A nanobody against an unannotated Actinomycetes protein

The target was an unannotated protein from an Actinomycetes bacterium, possibly a single domain of it.

Target sequence: MDDSLVARVDLKADRKTRTLIVRSAHWEEQRPTDGVERLTAVVRDAAHWRGLENIVVEDWGDASRDLRRALG

Starting nanobody, numbered sequentially along the chain: QVQLQESGGGLVQAGGSLRLSCAASGYTFSINYMGWYRQAPGKEREFVAAIVNGVILLYADSVKGRFTISRDNAKNTVYLQMNSLKPEDTAVYYCAARLRGRPNEYYWGQGTQVTVSS

Modelled complex:
Amino acid sequence: MDDSLVARVDLKADRKTRTLIVRSAHWEEQRPTDGVERLTAVVRDAAHWRGLENIVVEDWGDASRDLRRALG
Amino acid sequence: QVQLQESGGGLVQAGGSLRLSCAASGYTFSINYMGWYRQAPGKEREFVAAIVNGVILLYADSVKGRFTISRDNAKNTVYLQMNSLKPEDTAVYYCAARLRGRPNEYYWGQGTQVTVSS
């Protein structure tokens, strides 16, 4: 419960377009109440650390739509 | 201060499996990111996989479905299970960690060699 996995995300960096591509995103278990907020923060941080200014979320996985909407 | 020690590297034939370990010591209670990068000769270090906040798994697209990252909460250790290994996975694999409150500081291990022969 407290240490349960929340989500997994598959990432690709496109340096030519300076974009972090979320190839897929999946909830591991029942989504926690703040799951979308936590996932969004992690993806933004990953882009920031990599020096990538854009994020694109592809349509694979049951967390992708929520993530795309939250990134907005 | 955090120290990271990788282990589990070696020589394996294509199609085989290997499990890497990274044990963290020092001020480990603040670690909110542990993961793996790799560097092949003549290439830049590239992201492989990470666990963020102990609950969110990140993978590079190139290892999706073949590699699995996991964590042993009791031992401050992360593992990288590498299956279906290919010669292109040959590299030095480095463990990396980041502390809560220090978003721009990464700690690195010394690396462990993985060689996949055809």
């Amino acid at each position: 419960m407290d240490d349960s996995l929340v989500a997994r995300v598959d990432l690709k960096a496109d340096r030519k377009t300076r974009t972090l591509i979320v190839r897929s995103a999946h909830w591991e278990e029942q989504r926690p109440t703040d799951g979308v907020e936590r996932l969004t923060a992690v993806v933004r941080d990953a882009a920031h650390w990599r020096g990538l200014e854009n994020i694109v979320v592809e349509d694979w996985g049951d967390a992708s739509r929520d993530l795309r909407r939250a990134l907005g | 201060q955090v120290q990271l020690q990788e282990s589990g590297g070696g020589l394996v034939q294509a199609g085989g499996s290997l499990r890497l370990s990274c044990a963290a010591s020092g001020y480990t209670f603040s670690i909110n990111y542990m993961g793996w990068y790799r560097q092949a000769p003549g290439k830049e270090r590239e992201f492989v996989a990470a666990i963020v906040n102990g609950v969110i798994l990140l993978y590079a697209d190139s290892v999706k479905g073949r590699f699995t990252i996991s964590r042993d909460n009791a031992k401050n250790t992360v593992y990288l299970q590498m299956n279906s290994l290919k010669p292109e996975d040959t590299a030095v694999y480095y463990c990396a960690a980041r502390l809560r409150g220090r978003p721009n500081e990464y700690y690195w291990g010394q690396g462990t060699q993985v060689t996949v022969s055809s």

All structures and outcomes here were computed, and none rested on a binding measurement.

The first mutant, p.Leu57Ile, was predicted to bind far more weakly than the starting nanobody. In the binder's CDR2 loop, Leu57 had rested against target Leu5 and Arg8 while its backbone hydrogen-bonded to Ala7 and Val9, like one strand pairing with another. With isoleucine, no reliable complex emerged. Branching next to the backbone may have been awkward here, though the contacts could not establish that.

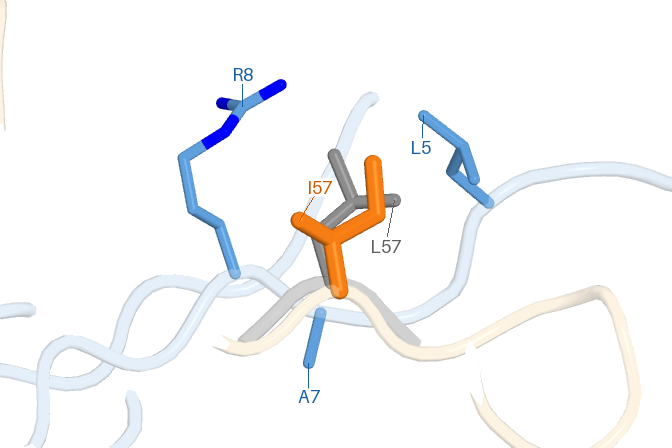
The p.Leu57Ile site beside target Leu5, Ala7 and Arg8, with the old side chain gray, the new one orange and target residues blue. In every panel, a dashed line is a polar contact in that particular model; a bond that most other predictions lack is treated as absent in the text.

Next door, p.Ile56Tyr gave a higher predicted affinity. Isoleucine had touched Arg38, Leu39 and Val42 on a target helix. Tyrosine kept those neighbors and also reached Val6 and Ala7, so the larger ring plausibly helped by spanning helix and strand. This mutant became the parent sequence, the best so far and the basis for further replacements.

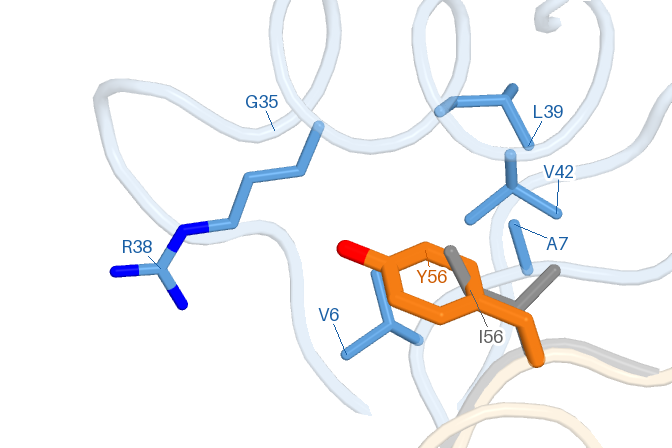
The p.Ile56Tyr site among target Val6, Ala7, Arg38, Leu39 and Val42.

The combination p.Val55Thr + p.Leu57Phe + p.Asn104Pro was strongly disfavored by the calculation. Binder Val55 had met target Val6 through both side chain and backbone, Leu57 had paired with the target strand, and Asn104 in CDR3 had only grazed His48. The mutant could not be placed with confidence, and no single replacement could be blamed.

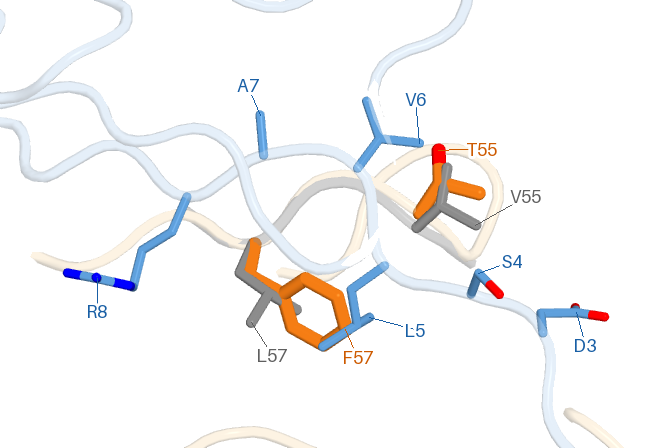
The p.Leu57Phe and p.Val55Thr sites, overlaid on the parent pose, near target Leu5, Val6, Ala7 and Arg8.

With p.Leu57His, predicted affinity was much lower, and the binding geometry was uncertain. A rigid, polar ring was probably a poor substitute for leucine against target Leu5 and the aliphatic stem of Arg8.

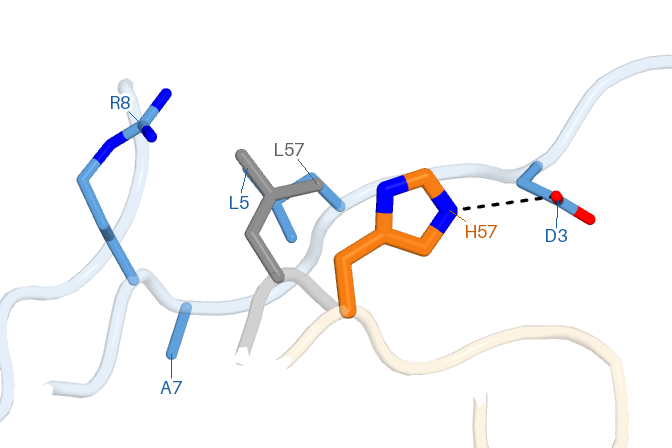
The p.Leu57His site near target Asp3, Leu5, Ala7 and Arg8.

The replacement p.Val52Ile was predicted to be very harmful. Valine in CDR2 had sat against target Val42, and adding just one methylene group left the model without a dependable arrangement. That suggested little spare room against the helix.

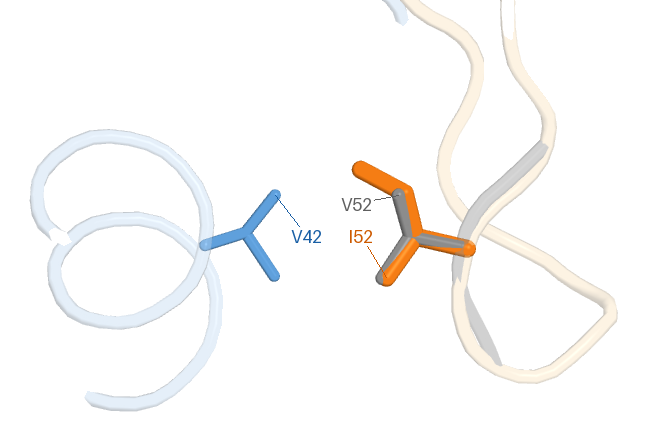
The p.Val52Ile site, overlaid on the parent pose, beside target Val42.

The mutant p.Leu57Phe + p.Leu58Arg + p.Arg98Tyr was expected to be a far weaker binder. Besides altering the strand-pairing position 57, it changed CDR3 Arg98, which had lain against target Trp49, and Leu58, which had nestled among target Val9, Leu11 and Val42. No convincing complex formed. Burying a charge in that greasy patch would be costly, but its effect was not isolated.

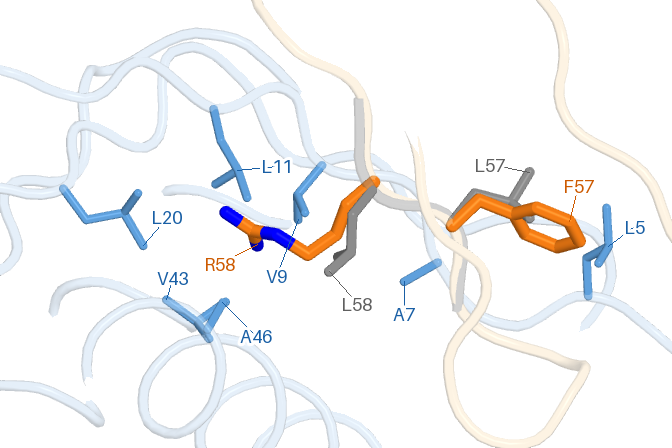
The p.Leu58Arg and p.Leu57Phe sites, overlaid on the parent pose, near target Leu5, Ala7, Val9 and Leu11.

For p.Gly54Asn + p.Leu57Phe, the calculation gave a much lower affinity. Binder Gly54 had only brushed target Leu5, which Leu57 also contacted, and the mutant's placement was unresolved. Every mutant carrying Phe57 had fared badly, which cast suspicion on the ring, although it was never tested alone.

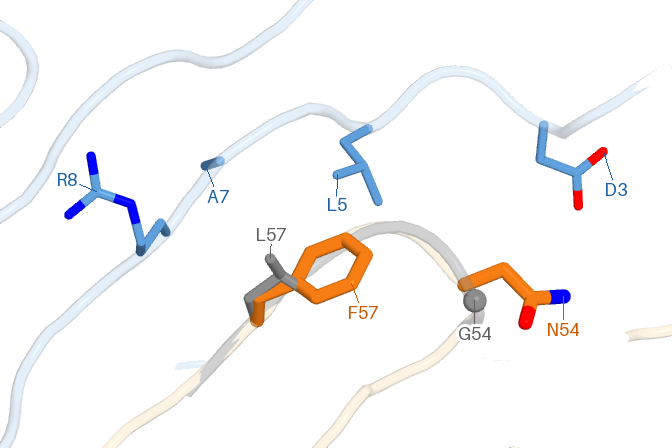
The p.Leu57Phe and p.Gly54Asn sites, overlaid on the parent pose, near target Asp3, Leu5, Ala7 and Arg8.

The pair p.Tyr59Arg + p.Tyr106Phe was predicted to bind more tightly. At binder position 59, arginine kept the backbone hydrogen bonds to target Val9 and Leu11 and traded tyrosine's contact with Arg8 for a salt bridge to Asp10. In CDR3, Phe106 settled against target Trp49, which tyrosine had only skimmed in the parent sequence. Binder Lys64 also gained a hydrogen bond to target Ser24. Charge pairing, aromatic contact or both could have contributed, and both replacements were carried forward.

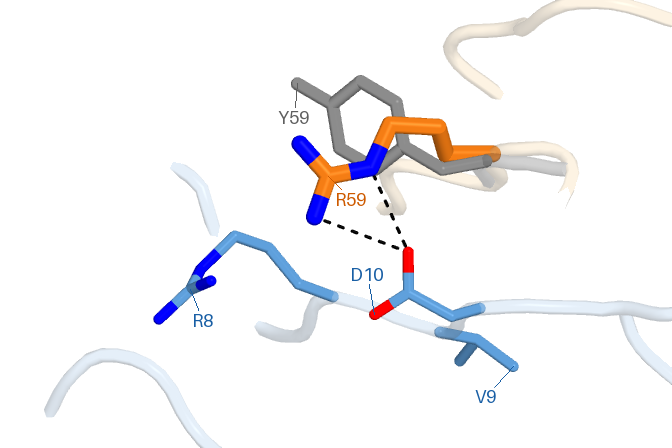
The p.Tyr59Arg site beside target Arg8, Val9 and Asp10.

Then p.Phe106Trp was predicted to be harmless, leaving affinity about the same. Either ring lay against target Trp49, so the extra aromatic surface apparently added little. A new salt bridge from binder Arg98 to target Asp45 brought no net gain, and the parent sequence kept Phe106.

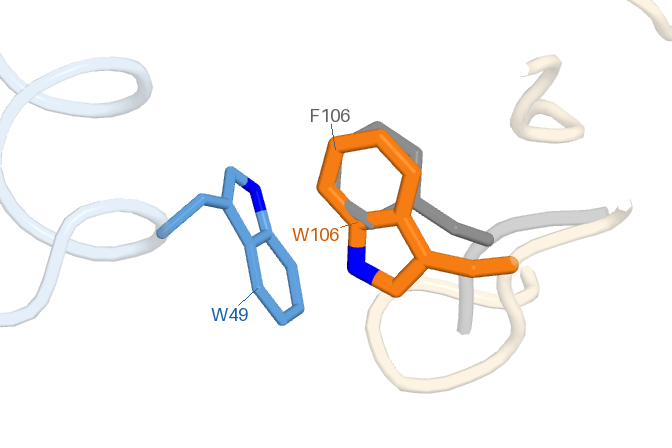
The p.Phe106Trp site beside target Trp49.

The calculation disfavored p.Val55Ile + p.Tyr56Trp + p.Leu57Ile. Binder Ile55 added a contact with target Ser4, Trp56 reached Trp27 and Arg38, and the backbone pairing survived, so the contacts did not explain the decline. Ile57 kept leucine's partners here, showing that isoleucine could fit the interface in some settings.

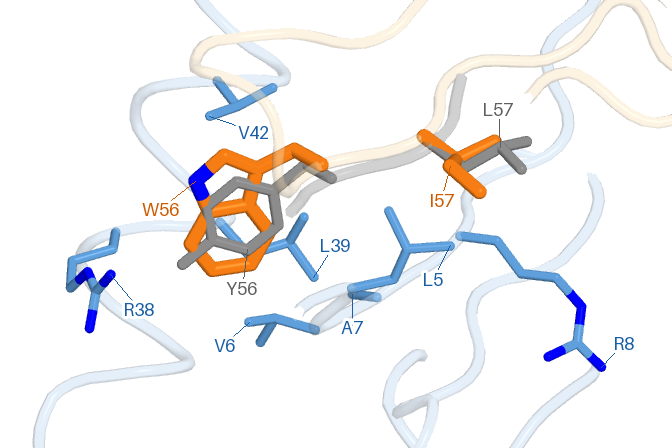
The p.Tyr56Trp and p.Leu57Ile sites near target Leu5, Val6, Ala7, Arg8, Leu39 and Val42.

Predicted affinity was lower for p.Tyr56Gln + p.Arg59Leu. The binder shifted: Gln56 left target Leu39 and Val42 and took up backbone bonds to Ala7 and Val9, while binder Gly54 replaced Val55 as the partner of Val6. Leu59 lost the Asp10 salt bridge and its backbone bonds, staying only at the fringe of Leu11. The paired strands had apparently slipped out of register, perhaps because a hydrophobic anchor and a charge pair were removed together.

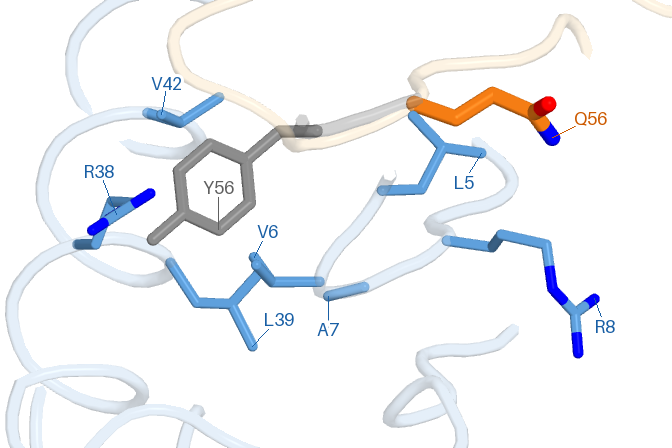
The p.Tyr56Gln site near target Val6, Ala7, Arg8, Leu39 and Val42.

The mutant p.Val55Thr + p.Leu58Phe was predicted to bind much more weakly, and its position on the target was in doubt. Threonine put a hydroxyl where valine had met target Val6, while phenylalanine may have crowded the space that Leu58 filled among Val9, Leu11 and Val42. Either could have been responsible.

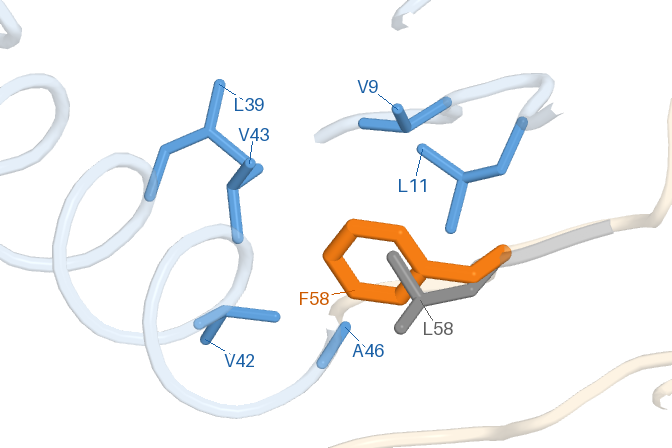
The p.Leu58Phe site, overlaid on the parent pose, among target Val9, Leu11, Leu39 and Val42.

The mutant p.Tyr33Leu + p.Val55Leu + p.Leu57Ala was expected to be a stronger binder. Leu33 in CDR1 retained tyrosine's contact with target Trp49, and Leu55 retained valine's contacts with Val6. Ala57 kept the backbone bonds to Ala7 and Val9 and still touched Arg8, but gave up Leu5, which binder Ile51 now met. The salt bridge from binder Arg98 to target Asp45 also appeared. A small residue at 57 may have let the loop settle better, though the credit could not be divided. All three replacements entered the parent sequence.

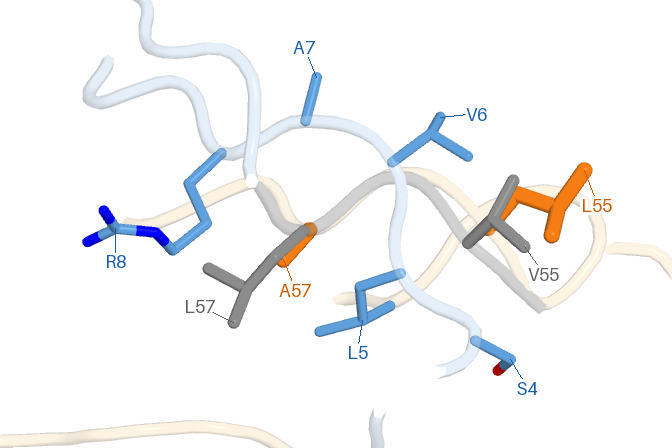
The p.Leu57Ala and p.Val55Leu sites along target Ser4, Leu5, Val6, Ala7 and Arg8.

The reversion p.Tyr56Ile was predicted to be helpful. Isoleucine gave up target Val6 and Ala7 but held Leu39 and Val42, and binder Leu55 gained a contact with Arg38. Tyrosine had been favored earlier, so the preference evidently depended on the surrounding sequence, perhaps because leucine at 55 could use space the ring had occupied. Ile56 was kept.

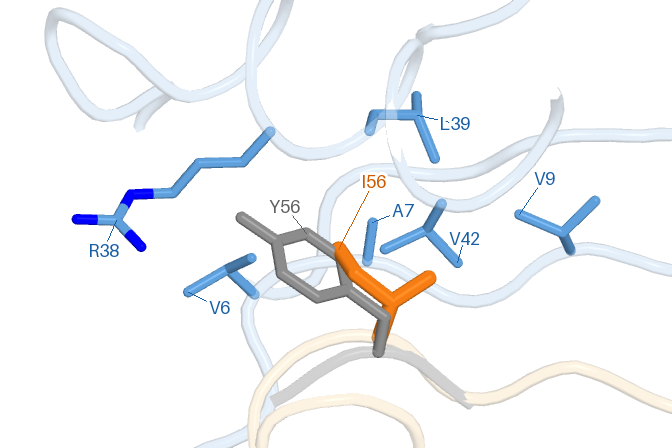
The p.Tyr56Ile site among target Val6, Ala7, Val9, Arg38, Leu39 and Val42.

With p.Phe106Leu, predicted affinity was lower. Leucine still touched target Trp49, but presumably matched its flat indole less well than phenylalanine or tryptophan had.

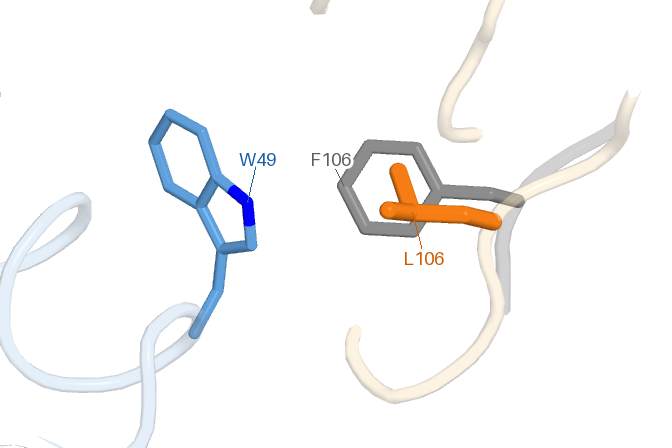
The p.Phe106Leu site beside target Trp49.

The replacement p.Leu33Phe was predicted to be harmful. Both side chains touched target Trp49, so the contacts offered no clear reason. Leucine may simply have fitted this spot better than a rigid ring.

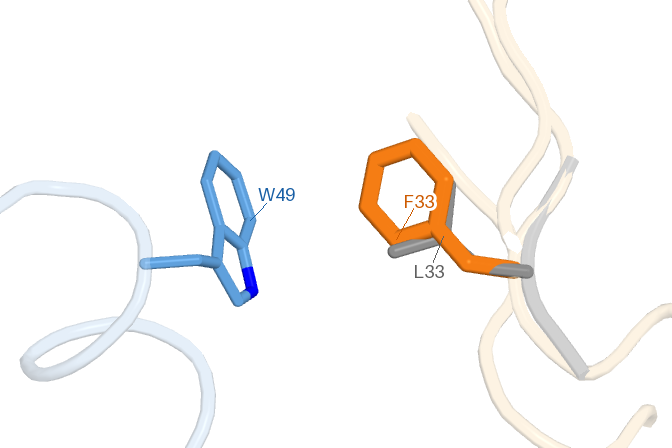
The p.Leu33Phe site beside target Trp49.

The best design overall carried p.Tyr33Leu + p.Val55Leu + p.Leu57Ala + p.Tyr59Arg + p.Tyr106Phe. It was predicted to bind far more tightly than the starting nanobody, with a confidently modelled interface.

Final sequence: QVQLQESGGGLVQAGGSLRLSCAASGYTFSINLMGWYRQAPGKEREFVAAIVNGLIALRADSVKGRFTISRDNAKNTVYLQMNSLKPEDTAVYYCAARLRGRPNEFYWGQGTQVTVSS

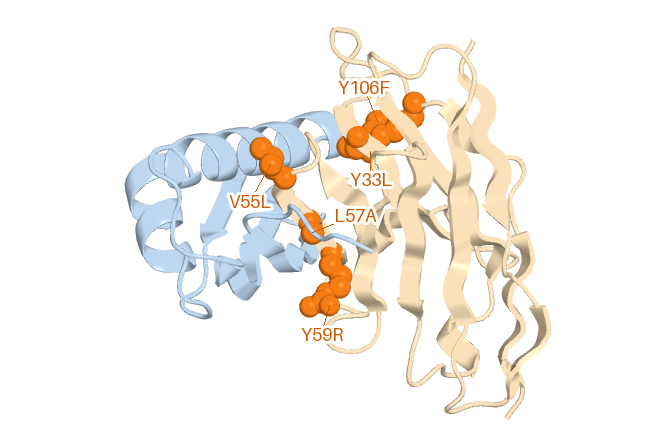
The whole final complex, with the target pale blue, the binder pale orange and side chains that differ from the start as orange spheres.

Taken together, the predictions favored a binder that paired its backbone at 55, 57, 59 and 61 with the target stretch from Val6 to Leu11. They favored aliphatic side chains alongside it: Val52 against target Val42, Leu55 against Val6 and Arg38, Ile56 against Leu39 and Val42, a small Ala57 by Arg8, and Leu58 among Val9, Leu11 and Val42. Positive charges, Arg59 and Lys64, met target Asp10, and Arg98 met Asp45. Target Trp49 was best served by leucine at binder position 33 and phenylalanine or tryptophan at 106.

The predictions argued against isoleucine at 52, isoleucine or histidine at 57, phenylalanine at 33 and leucine at 106. Less certainly, since they appeared only in combinations, they argued against phenylalanine at 57, polar residues at 55 or 56, leucine at 59, and arginine or phenylalanine at 58.